# Designing a minibinder against a Rhodoblastus DUF2019 protein

This site asks a binder to cover greasy side chains while accommodating the charges scattered among them. The target, a DUF2019 domain-containing protein from an unclassified Rhodoblastus, presents a mostly helical surface where aromatic rings sit beside lysines, arginines and acids. All structures and binding effects described here are computed, and none is measured.

Target sequence: MVIKWSQLVIPDLVQEFKQSAMTYYSACDDENFRKQKVKVKHTNKIIEALDCFGAEGRLALVPLLDDPDQGIRVVAAAFLLKRFPEQAIAALEEVRKGPTYFPRMDAWSFLDSYAKGKWCR

Starting binder, 72 residues: NEDEDDENGELSEEEKEEKPVAKSYYPLLRQVIADLGTDDPELVHKELMKRAGGKEKYEEMYSKLPTSSFNQ

Predicted starting complex, target first:
């Protein structure tokens, strides 16, 4: 059985995106590399499905930059950097100053890549 | 993966074959936190870069973690 991400509507894709981001960082805390890889794969497929809706798909992630979960904020910002750079950078800067290691290190990495002109998503 | 059984935590056989490079990262991280007596992300990050042999080597090690694929 295969999950068909392309058959989900935008609100369902956003919910799956949130769950995938939260689970990824929980897996980091558990040092569960296999689950980390699974959730990154899920997140990338969810973004591909959102992009099938055109700009409306990525736009639906913008409210997640204010989500109380810093893992959701950092992952959403990664996929908003190119299209909504001001808002995404602000969210990443907030996470980078936060207390939790893995979201902070990812925020640092994403901002560095963006600043060097290497961010393509 | 668009053509495999990829549901709720399943990885394809190809994905399962990747080396677990991140396993070297986690033991080093734990050692640094213990040695510094803090989990302050900025201090831990600086020490990780030092022990990895510099920023570029640290970035290579960190790039093996899965979130690096978000920029692909």
């Amino acid at each position: 059985m295969v999950i068909k991400w392309s058959q989900l509507v935008i609100p369902d894709l956003v919910q799956e995106f949130k769950q995938s981001a939260m689970t990824y960082y929980s897996a980091c805390d558990d040092e569960n590399f296999r689950k980390q890889k699974v959730k990154v794969k899920h997140t990338n497929k969810i973004i591909e499905a959102l992009d099938c809706f055109g700009a409306e798909g990525r736009l639906a992630l913008v409210p997640l930059l204010d989500d109380p979960d810093q893992g959701i904020r950092v992952v959403a910002a990664a996929f908003l950097l190119k299209r909504f750079p001001e808002q995404a950078i602000a969210a990443l800067e907030e996470v980078r100053k936060g207390p939790t290691y893995f979201p902070r290190m990812d925020a640092w990495s994403f901002l560095d890549s963006y600043a060097k002109g290497k961010w393509c998503r | 993966n668009e053509d495999e059984d990829d549901e709720n935590g399943e990885l394809s056989e190809e994905e399962k074959e990747e080396k677990p490079v991140a396993k070297s990262y986690y033991p080093l991280l734990r050692q640094v936190i213990a040695d510094l007596g803090t989990d302050d992300p900025e201090l831990v990050h600086k020490e990780l870069m030092k022990r990895a042999g510099g920023k570029e080597k640290y970035e290579e090690m960190y790039s093996k973690l899965p979130t690096s694929s978000f920029n692909q």

Each candidate adds substitutions to the best binder so far, called the parent sequence.

## E15->D/D40->E/S69->K

Binder E15 forms a salt bridge with target K41 and a backbone hydrogen bond to K37, D40 grazes target R104, and S69 hydrogen-bonds to target N44. Predicted affinity stands far above that of the starting design, and this candidate becomes the parent sequence.

D15 has no steady contact, E40 still grazes target R104, and K69 holds N44 through a backbone hydrogen bond. The pose shifts, bringing binder P41 against target M105 and W108. Better nonpolar packing may explain the gain, but no single substitution can be credited.

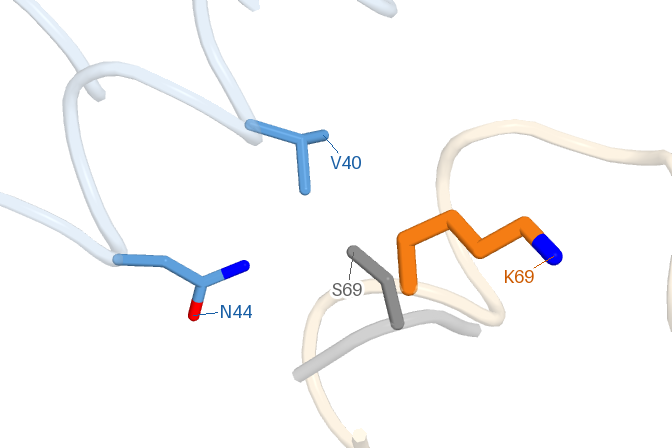
S69->K near target V40 and N44, with the old side chain gray, the new one orange and target residues blue. Here and below, any dashes link polar atoms that lie close in one sampled model; some don't hold up in repeat predictions, and the text doesn't count them.

## L29->V/L48->V

Binder L29 rests against target F102, while L48 has no steady contact. Modelled affinity is far lower than for the parent sequence.

V29 reaches target Y101 and F102, and V48 brushes Y101. However, the binder moves, losing its I33 contact with Y101 and its D39 salt bridge to R104. The shorter side chains may disturb how the helices sit.

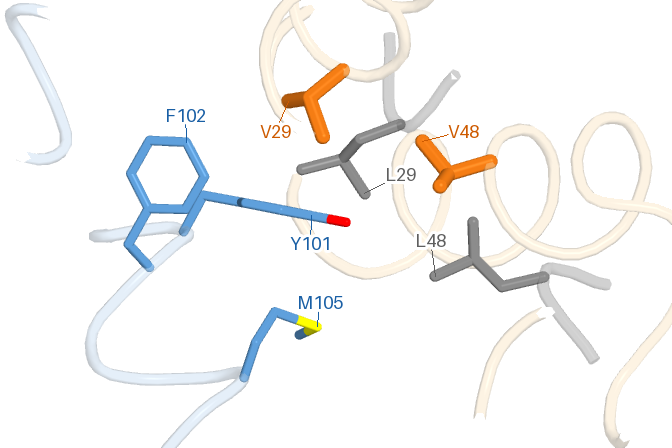
L29->V/L48->V near target Y101, F102 and M105.

## Y26->R/E40->L/K69->D

Binder Y26 lies against target E31, F33 and F102 and hydrogen-bonds to Q36. E40 grazes target R104, and K69 bonds to target N44. The prediction leaves this binder holding the target far less tightly.

R26 forms salt bridges with target D29 and E31, but the Q36 and N44 bonds disappear as the pose shifts, along with the salt bridge from binder R30. The new charge pairs apparently cannot repay those losses.

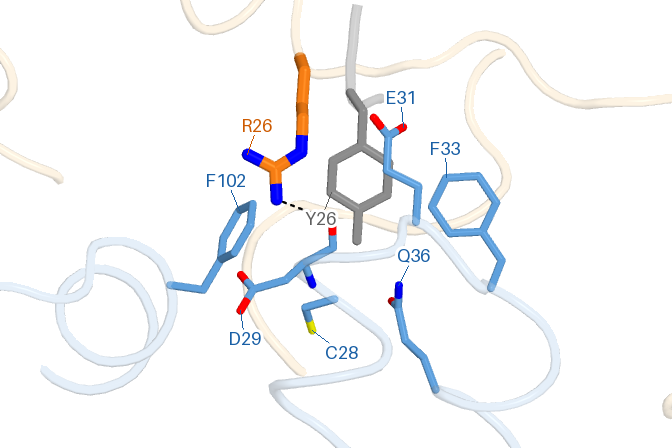
Y26->R near target D29, E31, F33, Q36 and F102.

## P66->R/T67->P

Binder P66 nestles against target F33, Q36 and K37, and T67 hydrogen-bonds to target Y24 and D106. With these substitutions, the target is predicted to be engaged far worse than by the parent sequence.

In an altered pose, R66 pairs with target D106, while P67 makes no steady contact. Proline cannot donate hydrogen bonds and arginine is much longer than proline, so either could unseat this helix.

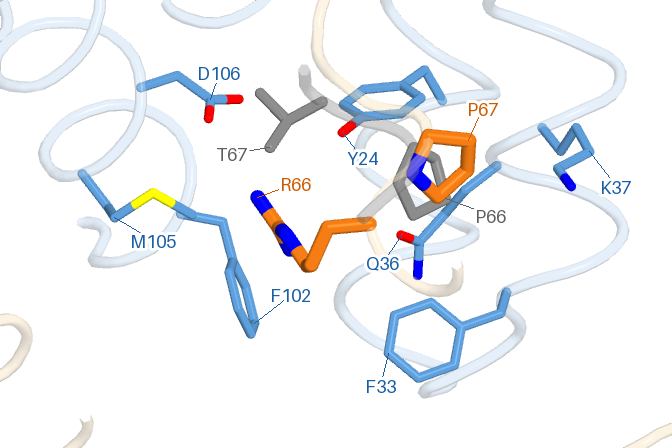
P66->R/T67->P near target Y24, F33, Q36, K37 and D106.

## L29->V/R30->L/D39->W/E42->I

Binder L29 touches target F102, R30 pairs with target E31, D39 pairs with target R104, and E42 leans on target W108. This variant is expected to bind far less tightly.

The model cannot place it reliably, so its contacts are unknown. Removing two salt bridges is a plausible cause.

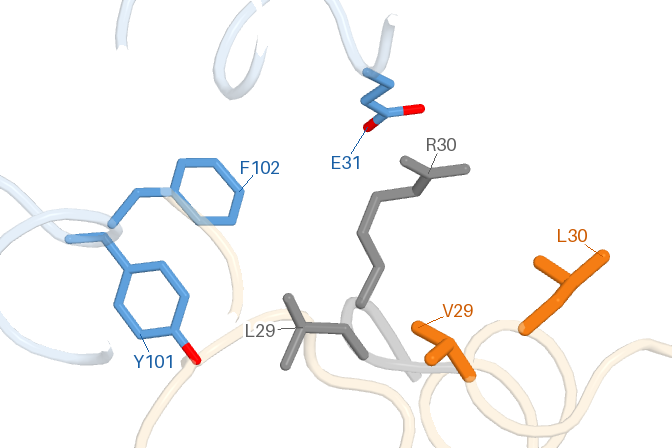
R30->L and L29->V laid onto the parent's pose, near target E31, Y101 and F102.

## Y62->K/N71->F

Binder Y62 skims target S109 and F110. N71 hydrogen-bonds to the backbone of target K118 and C120 and rests on W119. The computed bond with the target is far weaker than in the parent sequence.

K62 only brushes target S109. F71 lies against target F110 and W119, but its ring cannot replace the amide's hydrogen bonds, a likely cost.

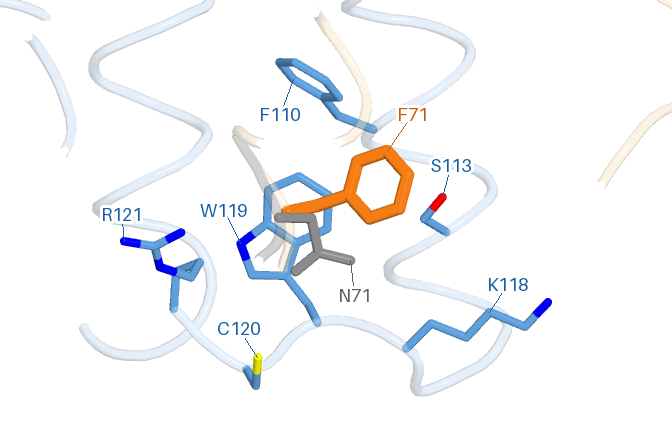
N71->F near target F110, K118, W119 and C120.

## Y25->Q/P66->I

Binder Y25 and P66 both touch target F33, and P66 also meets Q36 and K37. Predicted affinity stands far below that of the parent sequence.

No dependable pose emerges. Changing two rings beside target F33 may disrupt the fit, though there are no contacts to confirm this.

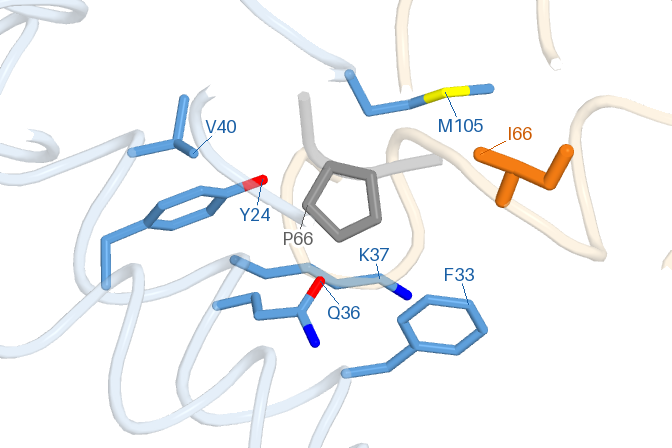
P66->I laid onto the parent's pose, near target F33, Q36 and K37.

## E42->Q/E59->Q/F70->Y/N71->D

Binder E42 touches target W108, E59 grazes target K118, and N71 bonds to the target backbone. F70 fills a pocket of target Y24, V40, T43, V75, F79 and F110. Modelled affinity is far lower.

The pose shifts. Q42 stays on target W108, Q59 loses contact, and Y70 keeps the pocket except Y24. D71 loses both backbone bonds, perhaps because aspartate lacks asparagine's donor group.

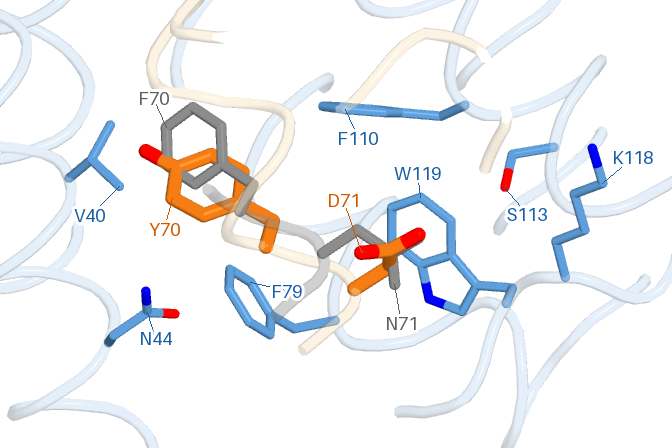
F70->Y/N71->D near target V40, F79, F110, K118 and W119.

## D6->S/P20->E/Q31->K/T67->V

Binder D6, P20 and Q31 have no steady contacts, while T67 hydrogen-bonds to target Y24 and D106. The prediction has this candidate binding more tightly, and it becomes the parent sequence.

V67, similar to threonine in shape but nonpolar, trades those bonds for packing against target F110. S6 brushes target R34 and V38, and E20 and K31 make no steady contact. Binder E18 and K19 now reach target F33. Added packing may help, although the four effects cannot be separated.

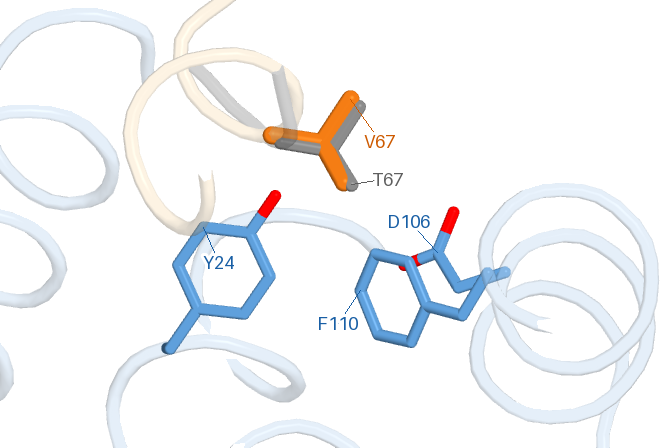
T67->V near target Y24, D106 and F110.

## Y62->W/F70->H/N71->K

Binder Y62 lies on target S109, F70 occupies the pocket, and N71 holds the backbone of target K118 and C120. With these substitutions, predicted engagement is far worse.

W62 stays on target S109, but H70 loses target T43 and V75. K71 exchanges its backbone bonds for one to target S113. Two neighboring anchors seem to weaken together.

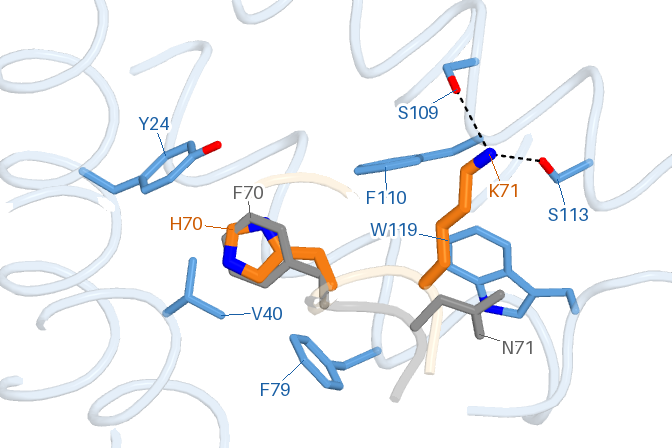
F70->H/N71->K near target Y24, V40, F79, S113 and W119.

## K19->L/E59->Q

Binder K19 rests on target F33, and E59 now forms a salt bridge with target K118. This variant is expected to bind less tightly than the parent sequence.

L19 keeps the target F33 contact, but binder E18 loses its own. Neutral Q59 only grazes target K118, so the missing charge pair may contribute.

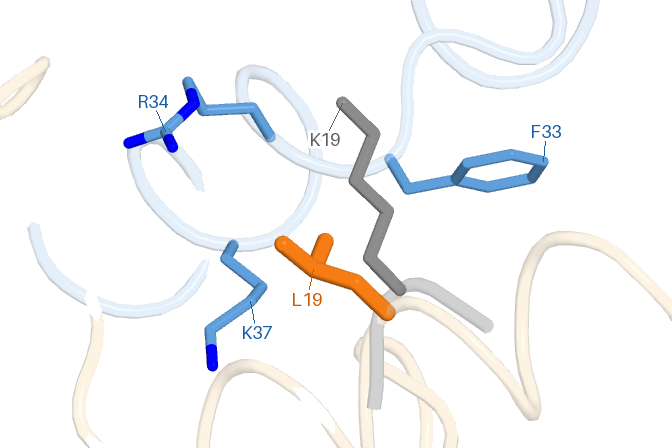
K19->L near target F33, R34 and K37.

## N1->D/F70->H

Binder N1 touches target V2, and F70 sits in its pocket. The computed bond with the target is weaker.

D1 has no steady contact. H70 reaches target F110 but again loses T43, V75 and the backbone bond to R121. A smaller, more polar ring probably suits this greasy hollow less well.

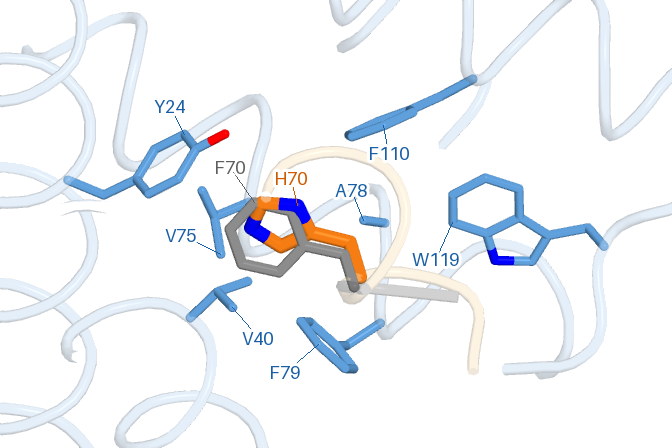
F70->H near target Y24, V40, V75, F79 and F110.

## E18->D/A22->T

Binder E18 and A22 both touch target F33, and E18 also pairs with target K37. Predicted affinity stands above that of the parent sequence, which this candidate replaces.

Both new residues stay on target F33, though D18 gives up the salt bridge. Binder L11 gains contact with target K37, and V67 a backbone bond to target Y24. Threonine may fit more snugly than alanine, but the contacts do not settle the cause.

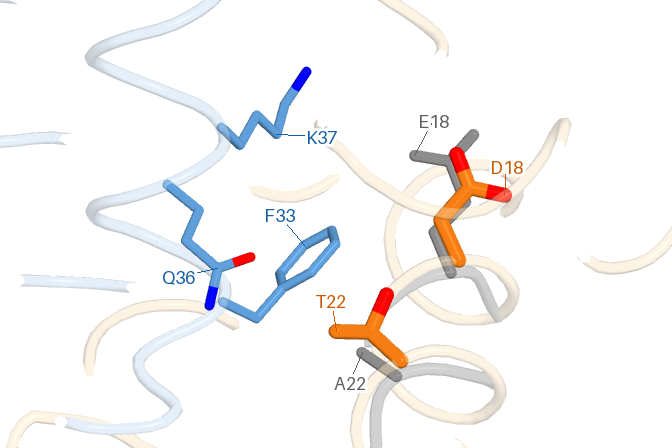
E18->D/A22->T near target F33, Q36 and K37.

## E7->D/P66->L

Binder E7 brushes target R34 and K35, while P66 sits against target F33 and Q36. Modelled affinity is far lower.

D7 makes no steady contact. The pose shifts, leaving L66 only grazing target D106 and breaking the salt bridge between binder D15 and target K37. As with arginine and isoleucine, proline's compact, rigid shape seems hard to replace.

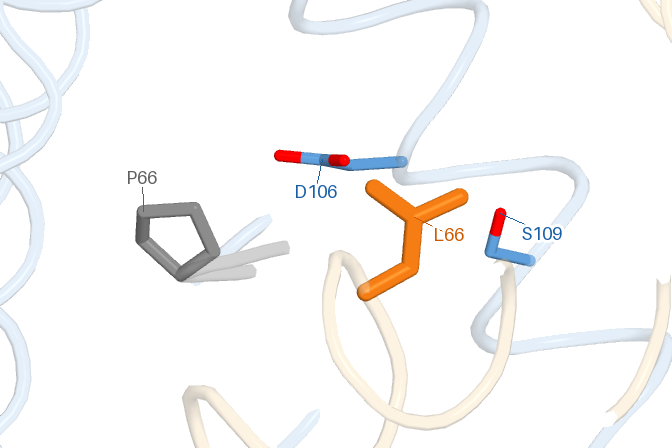
P66->L near target D106 and S109, with the old binder laid onto the new pose.

## E42->L/N71->F

Binder E42 leans on target W108, and N71 bonds to the backbone of target K118 and C120. The prediction leaves this binder holding less tightly.

L42 keeps target W108, and F71 touches target F110, W119 and R121. Both amide bonds vanish, as does the one from binder Q72 to target R121, suggesting that packing does not compensate.

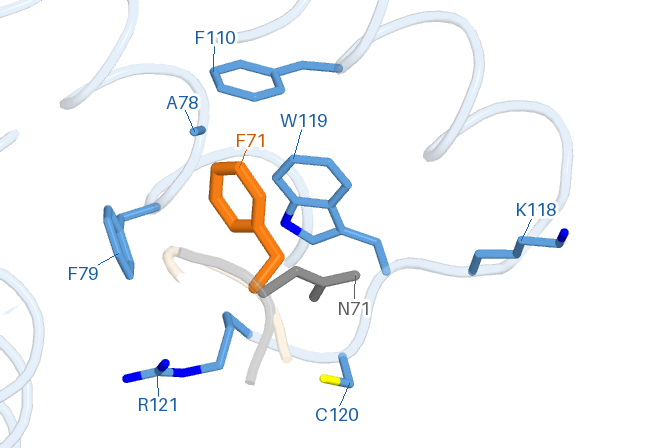
N71->F near target F110, K118, W119, C120 and R121.

## K19->R/N71->Y

Binder K19 touches target F33, and N71 makes its backbone bonds beside target W119. With these substitutions, the target is predicted to be engaged worse.

R19 preserves the target F33 contact. Y71, like phenylalanine, covers target F110 and W119 while the backbone bonds from binder positions 71 and 72 disappear, the likelier source of the decline.

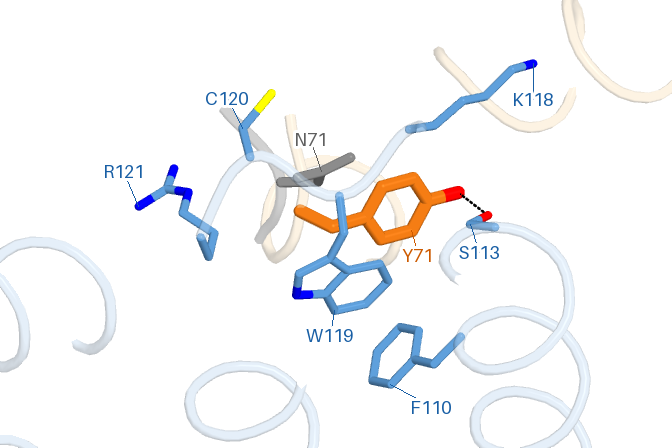
N71->Y near target F110, K118, W119, C120 and R121.

## H45->M/K69->T

Binder H45 lies against target M105 and W108 and hydrogen-bonds to S109. K69 makes a backbone bond to target N44. This variant is expected to bind far less tightly.

T69 adds a second bond to target N44. M45 keeps its packing but loses target S109, and binder P41 and E42 leave target W108. Histidine may help seat this helix, although losing lysine could also matter.

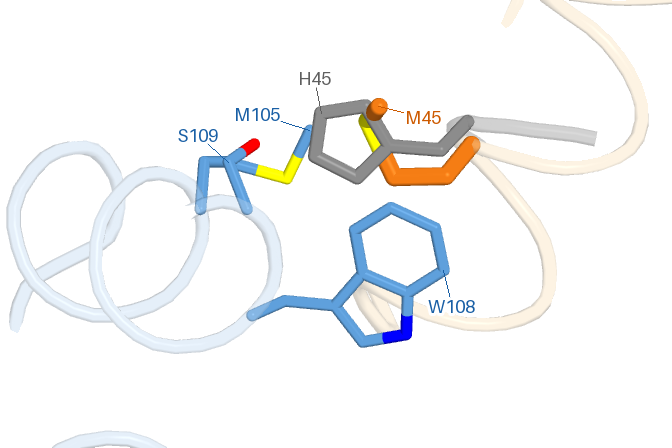
H45->M near target M105, W108 and S109.

## The final design

The best design carries E15->D/D40->E/S69->K, D6->S/P20->E/Q31->K/T67->V and E18->D/A22->T. Its predicted affinity is far above that of the start, with a confidently modelled interface.

Final sequence: NEDEDSENGELSEEDKEDKEVTKSYYPLLRKVIADLGTDEPELVHKELMKRAGGKEKYEEMYSKLPVSKFNQ

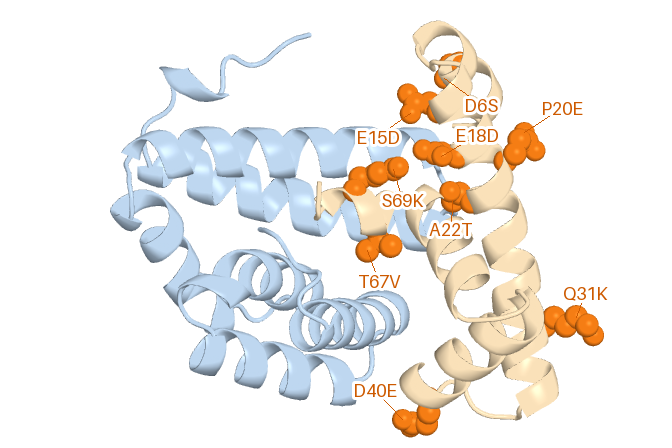
The final complex, with the target pale blue, the binder pale orange and side chains that differ from the start as orange spheres.

## What this target wants

The predictions favor keeping the binder's C-terminal anchors: proline at 66 against target F33 and Q36, phenylalanine at 70 among target Y24, V40, T43 and F79, and asparagine at 71 for the backbone of target K118 and C120. Every candidate that replaces one is predicted to bind worse, though always with other substitutions present. Valine at 67 and lysine at 69 belong to the favored combination.

Elsewhere, the models favor binder D18, K19 and T22 around target F33, an aromatic Y26 and nonpolar L29 against target F102, and P41 and H45 over target M105 and W108. Binder D15, R30, D39 and E59 supply charges complementary to target K37, E31, R104 and K118.

The predictions argue against polar rings at 70, longer side chains at 66, and trading the hydrogen bonds at 45 or 71 for hydrophobic contact. They also disfavor new salt bridges that come at the cost of the established packing.